# Side-chain replacements in a nanobody against a DUF930 protein

The target was a DUF930 domain-containing protein from Stappiaceae, possibly a single domain of it: MRSNVDGVGHSRLQFCALEAMEQVGTYTQELRPDRLVPYALKTTVQNGLELYAPAGAVRSQGNWYELAYRCLLNEAGDRVMDFQFVLGPPVPENLWDDHGLAAVH

The starting binder was a nanobody (VHH): QVQLQESGGGLVQPGGSLRLSCTASESINSLRYMGWYRQISGKERELVARIIPLIGYTDYSDSVKGRFTITRDNTKNTVYLQMNSLKRGDTAVYYCNAVKVVNFKATDIWGQGTQVTVSS

Structure prediction before any mutation:
Amino acid sequence: MRSNVDGVGHSRLQFCALEAMEQVGTYTQELRPDRLVPYALKTTVQNGLELYAPAGAVRSQGNWYELAYRCLLNEAGDRVMDFQFVLGPPVPENLWDDHGLAAVH
Amino acid sequence: QVQLQESGGGLVQPGGSLRLSCTASESINSLRYMGWYRQISGKERELVARIIPLIGYTDYSDSVKGRFTITRDNTKNTVYLQMNSLKRGDTAVYYCNAVKVVNFKATDIWGQGTQVTVSS
Repeated sequence: MRSNVDGVGHSRLQFCALEAMEQVGTYTQELRPDRLVPYALKTTVQNGLELYAPAGAVRSQGNWYELAYRCLLNEAGDRVMDFQFVLGPPVPENLWDDHGLAAVH
Repeated sequence: QVQLQESGGGLVQPGGSLRLSCTASESINSLRYMGWYRQISGKERELVARIIPLIGYTDYSDSVKGRFTITRDNTKNTVYLQMNSLKRGDTAVYYCNAVKVVNFKATDIWGQGTQVTVSS
């Protein structure tokens, strides 16, 4: 059962996604992020302690917006040390189903 | 308004190299994308290469992978396209493009275009 102790990649995605939603919500009063899919339009990339989401999506009030971010983690992978993002335009609704982007919970 | 200043281009023989540059009038760190499209005569404009300036992530069309390299210099608000191993099929007008998102709307900004001709 050694695969269960290797949750570092999974946990890193979770910590970075939570940071992403917090950063977006702090950046603008117009969004209230409640869901993030890091790999919505492109696969995430990990390089050492850095996690890149070049084409993620963040949900706010029933709409999805493109989000690109870089997330730097500590060595343990449980704390975000640095974070940068760029908000994009709305994801076209016709792409939501194919990319697992639900309008509601 | 974001303005783009292009330079580079010209006439080169097959197998040769050229470097294009494009400088934005404001910080490129706020741009969603910056890069180049090209228009080959008789065809529609197509992506060549782009970068997300803040995070350094790059995309290339299949036709240029391994031959072209896009880089950025955030302190000069400039991106560069190094074009190596040029082929006659690379002859086109190359347009610098930037994508800025304001109030959740994407706006494309285009340069005036730079001719690249690959001919013997």

The site consisted mainly of target β-strands, with a few adjoining loop residues. In the starting binder, Arg32 of CDR1 paired with target Glu66. CDR2 lay against target Pro54, Arg70 and Gln84 to Val86 and formed a salt bridge with Lys42, while CDR3 covered target Glu30, Leu31, Tyr65, Gly88 and Pro89. Numbering is sequential along each chain and follows no antibody scheme.

All structures and binding effects described here were predicted, not measured. Each variant was made from, and compared with, the best design so far, termed the incumbent.

## 1. Tyr57 to Val and Phe104 to Met

The first variant combined Tyr57 to Val in CDR2 with Phe104 to Met in CDR3, and scored below the starting design. Tyr57 had rested on target Pro54, and Phe104 on target Glu30, Leu31 and Tyr65. Losing either ring may have mattered, but the variant could not be placed reliably on the target.

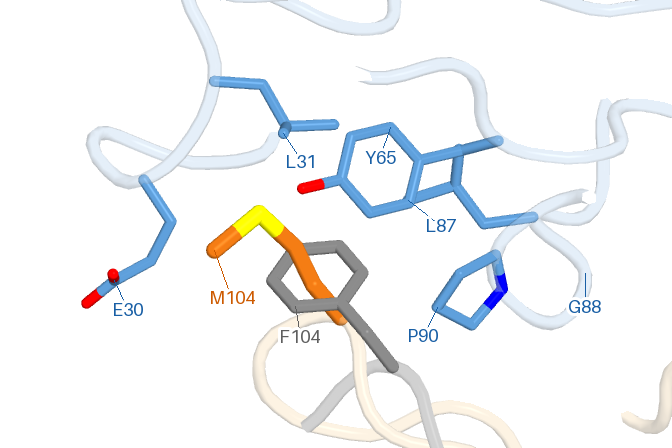
Phe104 to Met, with the old side chain gray, the new one orange, and target residues including Glu30, Leu31 and Tyr65 blue. The close-ups each come from a single predicted structure, whose polar contacts are dashed; only those that persist from model to model count as bonds in the text.

## 2. Ile52 to Trp and Ile55 to Phe

Predicted affinity was far lower with Ile52 to Trp and Ile55 to Phe, both in CDR2. The isoleucines had contacted target Pro54 and Arg70, respectively. Larger aromatic groups may have crowded the strands, although no dependable pose emerged to show this.

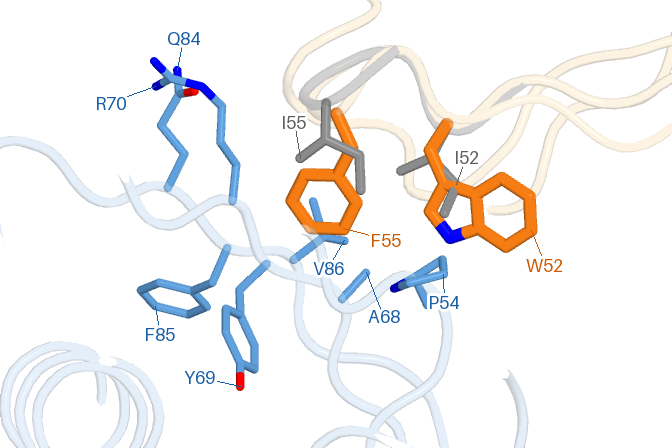
Ile52 to Trp and Ile55 to Phe, laid onto the earlier design's pose near target Pro54, Ala68 and Arg70.

## 3. Leu31 to Asn and Ile55 to Val

Computed binding went down with binder Leu31 to Asn in CDR1 and Ile55 to Val. The leucine had only grazed target Val86, whereas Ile55 had leaned on target Arg70. Valine's shorter reach was a possible cause, but the new pose was uncertain and neither replacement was tested alone.

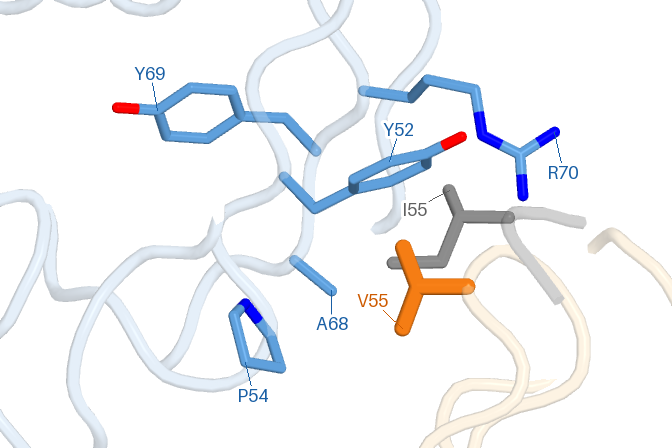
Ile55 to Val beside target Ala68, Tyr69 and Arg70.

## 4. Arg32 to Tyr and Ile52 to Trp

Pairing Arg32 to Tyr with Ile52 to Trp weakened the modelled interaction. Arg32 had formed a salt bridge with target Glu66, hydrogen-bonded to the Pro54 backbone and touched Val86, while binder Ile52 had sat against the same proline. The new contacts were unresolved, and this comparison could not separate the two replacements.

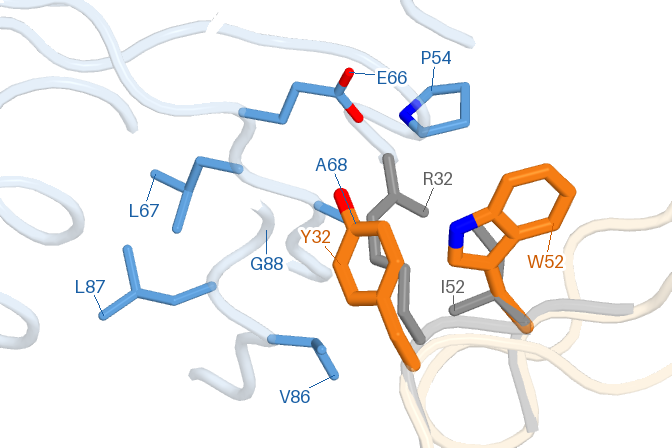
Arg32 to Tyr and Ile52 to Trp, superimposed on the earlier pose near target Pro54, Glu66 and Val86.

## 5. Ile55 to Tyr

On its own, Ile55 to Tyr scored far below the incumbent. It put a long ring with a polar tip where a branched aliphatic chain had met target Arg70. No trustworthy pose resulted, but the outcome suggested that this position accommodated aromatic bulk poorly.

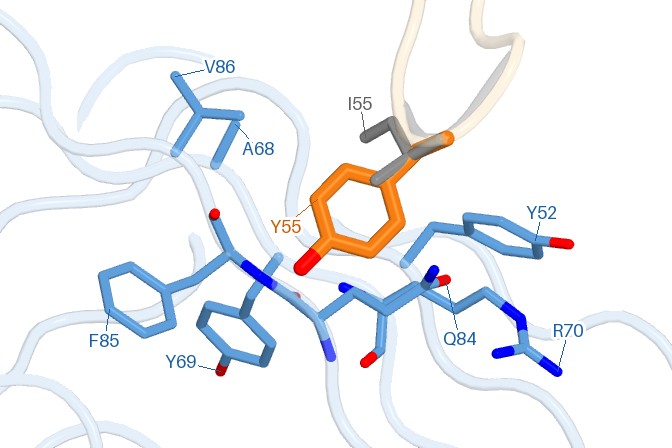
Ile55 to Tyr, laid onto the earlier pose beside target Ala68, Arg70 and Gln84.

## 6. Ile52 to Val and Asp59 to Leu

Ile52 to Val with Asp59 to Leu, both in CDR2, was expected to hurt binding severely. One replacement shortened a side chain touching target Pro54, and the other removed the charge paired with target Lys42. Either loss could have contributed, and the variant's placement remained unclear.

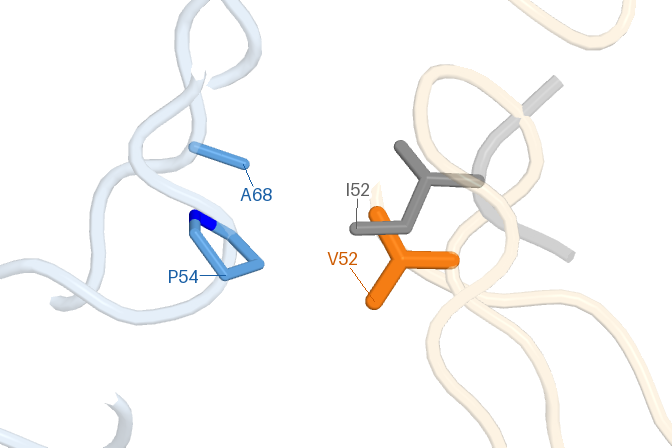
Ile52 to Val next to target Pro54 and Ala68.

## 7. Ile52 to Asn

With Ile52 to Asn alone, computed binding went down sharply. Isoleucine had offered a nonpolar surface to the ring of target Pro54. Asparagine is similar in size, but its amide is costly to bury without hydrogen-bond partners. That was a plausible explanation, though no reliable complex was available to check it.

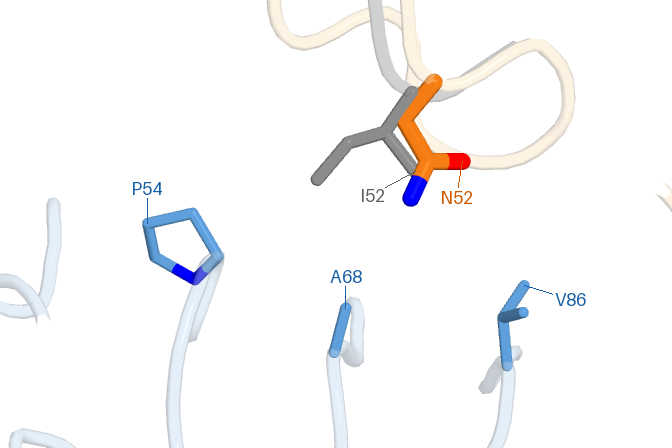
Ile52 to Asn with target Pro54, Ala68 and Val86.

## 8. Val101 to Ile and Phe104 to Val

Two CDR3 replacements, Val101 to Ile and Phe104 to Val, lowered predicted affinity. Val101 had lain on target Gly88, and Phe104 had spanned target Glu30, Leu31 and Tyr65. With the pose unsettled, added bulk at the first position and lost coverage at the second were both possible causes. The starting design remained the incumbent.

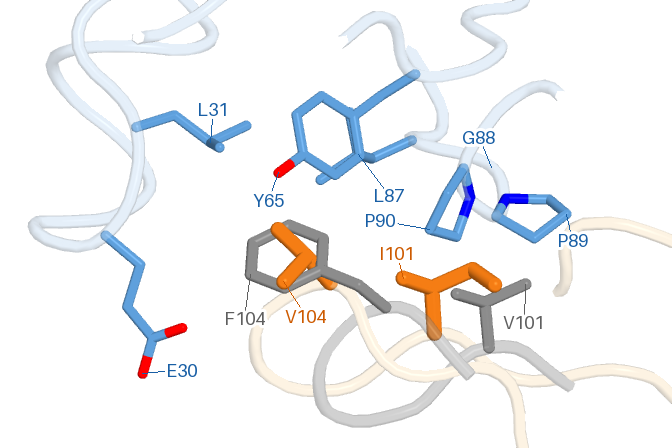
Val101 to Ile and Phe104 to Val among target Glu30, Leu31, Tyr65 and Gly88.

## 9. Arg32 to Tyr

Made singly, Arg32 to Tyr scored far above the starting design and gave a new incumbent. The salt bridge to target Glu66 became a hydrogen bond, and the bond to the target Pro54 backbone disappeared. In exchange, packing extended from target Val86 to Leu87 and Gly88. Glycine leaves a strand's backbone exposed to a flat ring, and this fit probably outweighed the lost charge pair. The result also implicated Trp52 in the decline of variant 4.

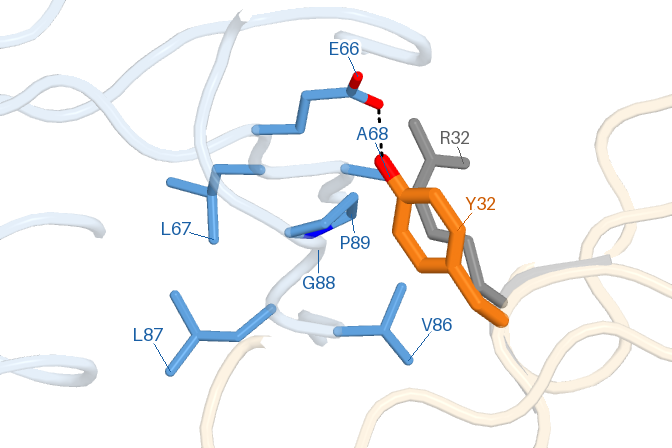
Arg32 to Tyr beside target Glu66, Val86, Leu87 and Gly88.

## 10. Tyr57 to Phe

Tyr57 to Phe left predicted affinity about the same, and the incumbent stood. The ring kept its contact with target Pro54 and added one with Val45. The hydroxyl therefore seemed dispensable, although the extra contact brought no evident benefit.

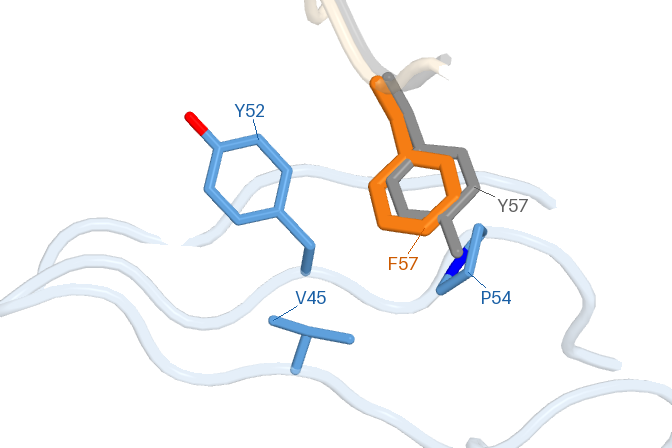
Tyr57 to Phe with target Val45, Tyr52 and Pro54.

## 11. Ala106 to Ser

Computed binding was essentially unchanged by Ala106 to Ser in CDR3, which was not retained. Both side chains touched target Pro89, suggesting that a small residue sufficed here with or without a hydroxyl.

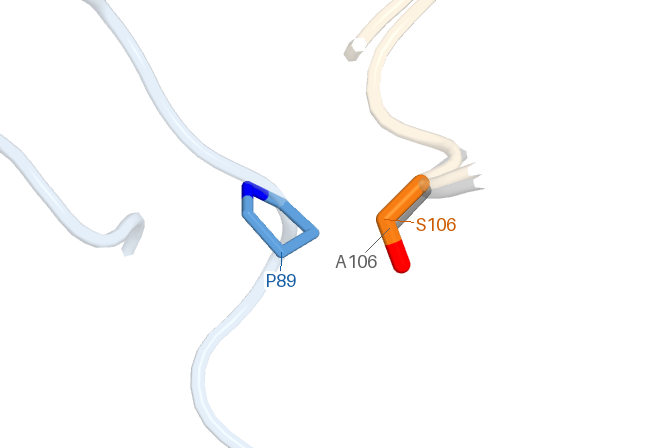
Ala106 to Ser beside target Pro89.

## 12. Tyr33 to Ser and Val101 to Ala

The modelled interaction got weaker with Tyr33 to Ser in CDR1 and Val101 to Ala. Tyr33 had brushed target Pro54, whereas serine made no lasting contact. Val101 in the incumbent reached target Gly88 and Pro89, but alanine reached only Gly88. Binder Leu54 also lost contact with target Val86. Thinner packing was a likely cause, though it could not be assigned to one replacement.

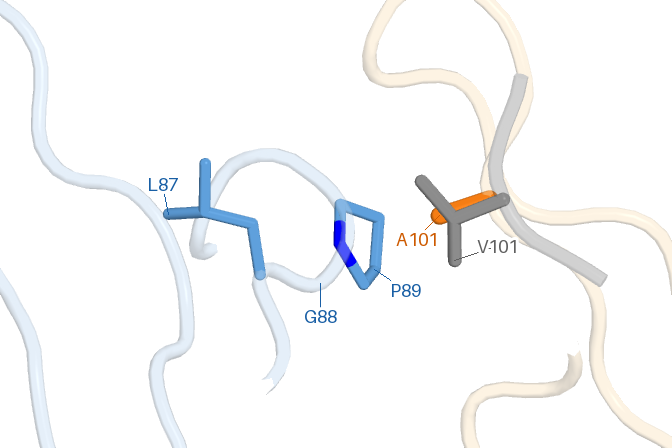
Val101 to Ala near target Leu87, Gly88 and Pro89.

## 13. Leu54 to Lys and Tyr57 to Phe

Predicted affinity was higher with Leu54 to Lys and Tyr57 to Phe in CDR2, and both joined Tyr32 in the incumbent. Leu54 had touched target Gln84 and Val86, and lysine kept only Val86, presumably through its methylene chain. Phe57 extended the ring's contacts from target Pro54 to Val45 and Tyr52, while binder Ile52 gained target Ala68. Because Phe57 alone had been neutral, the gain appeared to require Lys54, by itself or in combination, perhaps through a better seating of the loop.

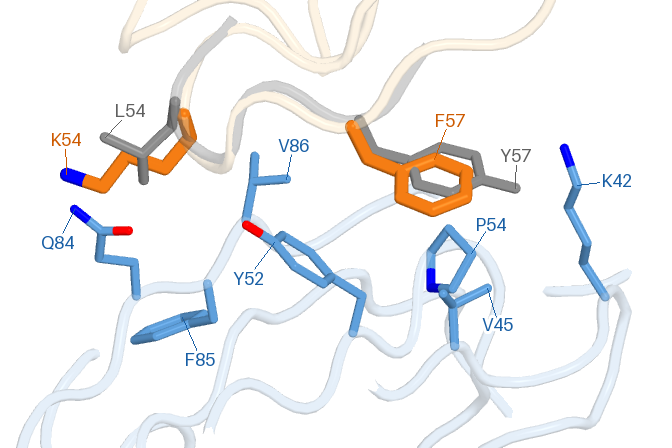
Leu54 to Lys and Tyr57 to Phe with target Val45, Tyr52, Pro54 and Val86.

## 14. Val99 to Glu

Val99 to Glu in CDR3 scored far below the incumbent. Neither side chain contacted the target persistently, although binder Ile52 lost its contact with target Ala68. The contacts did not explain so large a fall.

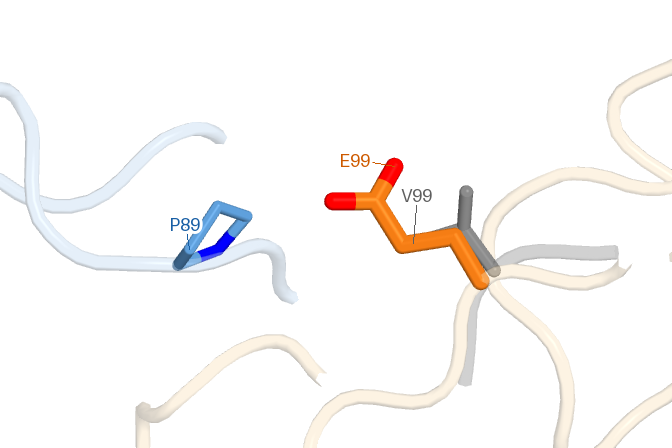
Val99 to Glu, shown with target Pro89.

## 15. Ile55 to Phe and Phe57 to His

Computed binding went down steeply with Ile55 to Phe and Phe57 to His. Phe55 kept isoleucine's contacts with target Ala68, Tyr69, Arg70 and Gln84, adding Phe85, Val86 and a backbone hydrogen bond to Arg70. His57 held target Tyr52 and Pro54 but lost Val45.

Elsewhere, binder Tyr32 gained target Pro89, but Ile52 came away from target Pro54 and Ala68, and Phe104 from target Pro90. The larger residue at 55 may have made its contacts at the expense of others, consistent with variants 2 and 5, though the more polar histidine could also have contributed.

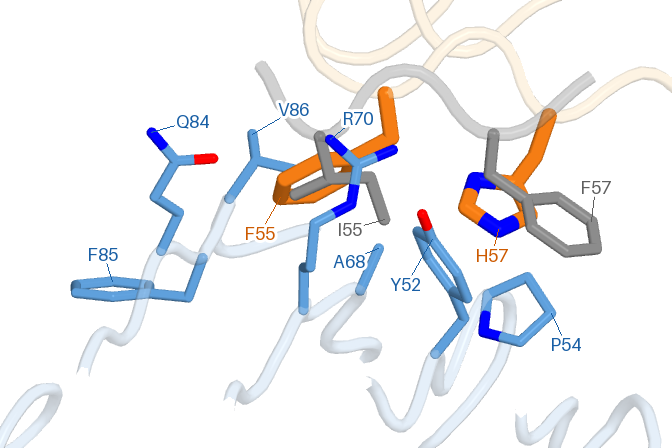
Ile55 to Phe and Phe57 to His among target Tyr52, Pro54, Arg70 and Gln84.

## 16. Tyr32 to Arg

The reversion Tyr32 to Arg made the modelled interaction much weaker. Arginine recovered its salt bridge with target Glu66 and its hydrogen bond to the Pro54 backbone, but gave up Leu87 and Gly88 while keeping Val86. Binder Ile52 also lost target Ala68, and Phe104 lost target Leu87. Tyr32 no longer hydrogen-bonded to Glu66 in this incumbent, so its advantage probably lay in ring packing.

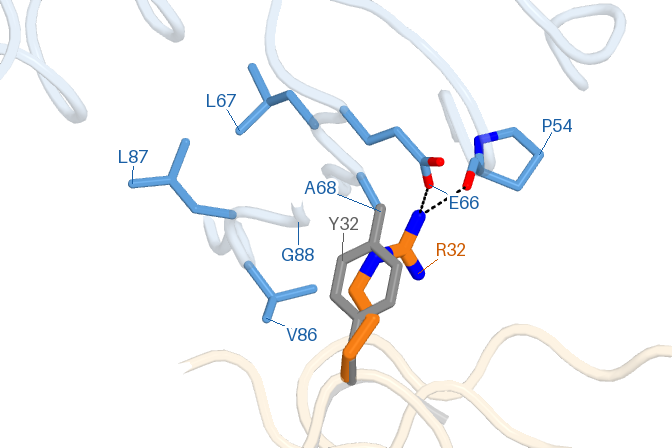
Tyr32 to Arg near target Pro54, Glu66, Val86 and Leu87.

## 17. Asn29 to Leu and Val99 to Glu

Asn29 to Leu in CDR1, together with Val99 to Glu, scored about level with the incumbent and was not carried forward. Position 29 had no stable target contact before or after, and Glu99 only skimmed target Pro89. Leu29 apparently offset the penalty seen in variant 14, for reasons the contacts did not reveal.

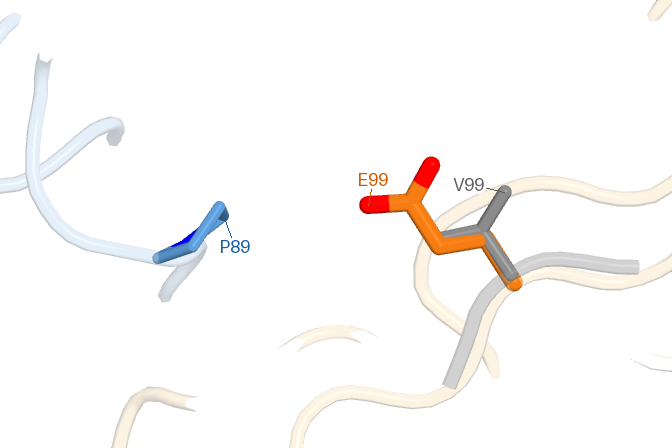
Val99 to Glu in the vicinity of target Pro89.

## 18. Ile52 to Leu and Val101 to Ile

Ile52 to Leu with Val101 to Ile was expected to hurt binding. Leucine made only glancing contact with target Pro54 and Ala68, where isoleucine had packed, while Ile101 kept valine's contacts with target Gly88 and Pro89. This pointed to the altered branching at 52, although Ile101, also present in the lower-scoring variant 8, could not be excluded.

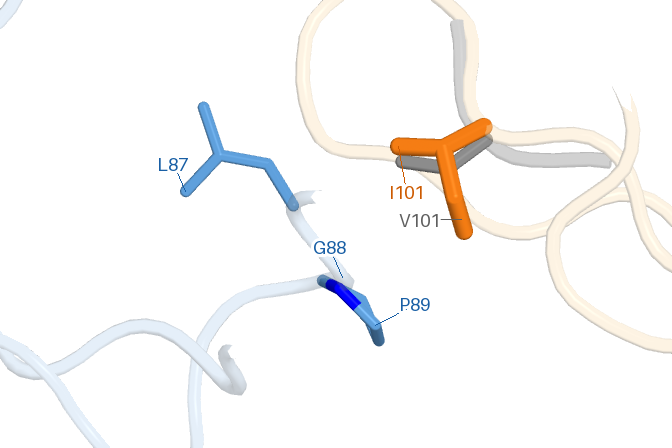
Val101 to Ile beside target Leu87, Gly88 and Pro89.

## The final design and the target's preferences

The best design was variant 13, which carried Arg32 to Tyr, Leu54 to Lys and Tyr57 to Phe. It scored far above the starting design, and its interface was predicted with confidence.

Its sequence was: QVQLQESGGGLVQPGGSLRLSCTASESINSLYYMGWYRQISGKERELVARIIPKIGFTDYSDSVKGRFTITRDNTKNTVYLQMNSLKRGDTAVYYCNAVKVVNFKATDIWGQGTQVTVSS

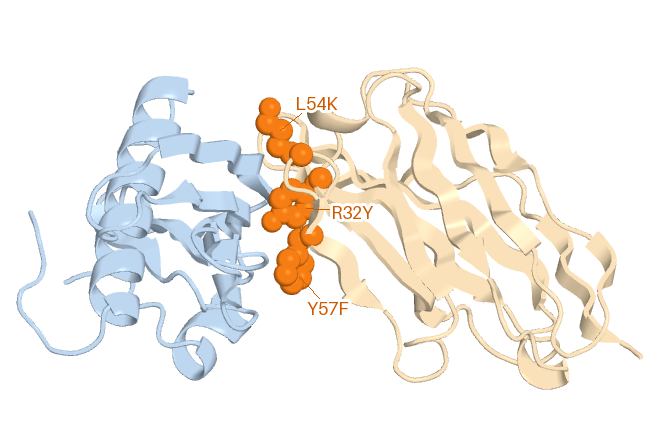
The whole final complex, with the target pale blue, the binder pale orange and the side chains that differ from the start as orange spheres.

The predictions favored a largely nonpolar surface fitted closely to the target's strands. The clearest preference was for tyrosine over arginine at binder position 32, lying along target Val86 to Gly88. In CDR2 they favored isoleucine at 52, against target Pro54 and Ala68, and at 55, against target Ala68 to Arg70 and Gln84. Lys54 was favored alongside Phe57, whose ring covered target Val45, Tyr52 and Pro54.

Support for other positions came only from paired replacements. The preferred binder kept Asp59 opposite target Lys42, Val101 on target Gly88 and Pro89, and the Phe104 ring among target Glu30, Leu31, Tyr65, Leu87 and Pro90. Position 106, tested singly, accepted either alanine or serine.

The predictions argued against aromatic residues at binder position 55, bulky or polar residues at 52, and Glu99 unless accompanied by Leu29. They favored preserving the fit across all three loops over adding a salt bridge, hydrogen bond or local contact that cost packing elsewhere.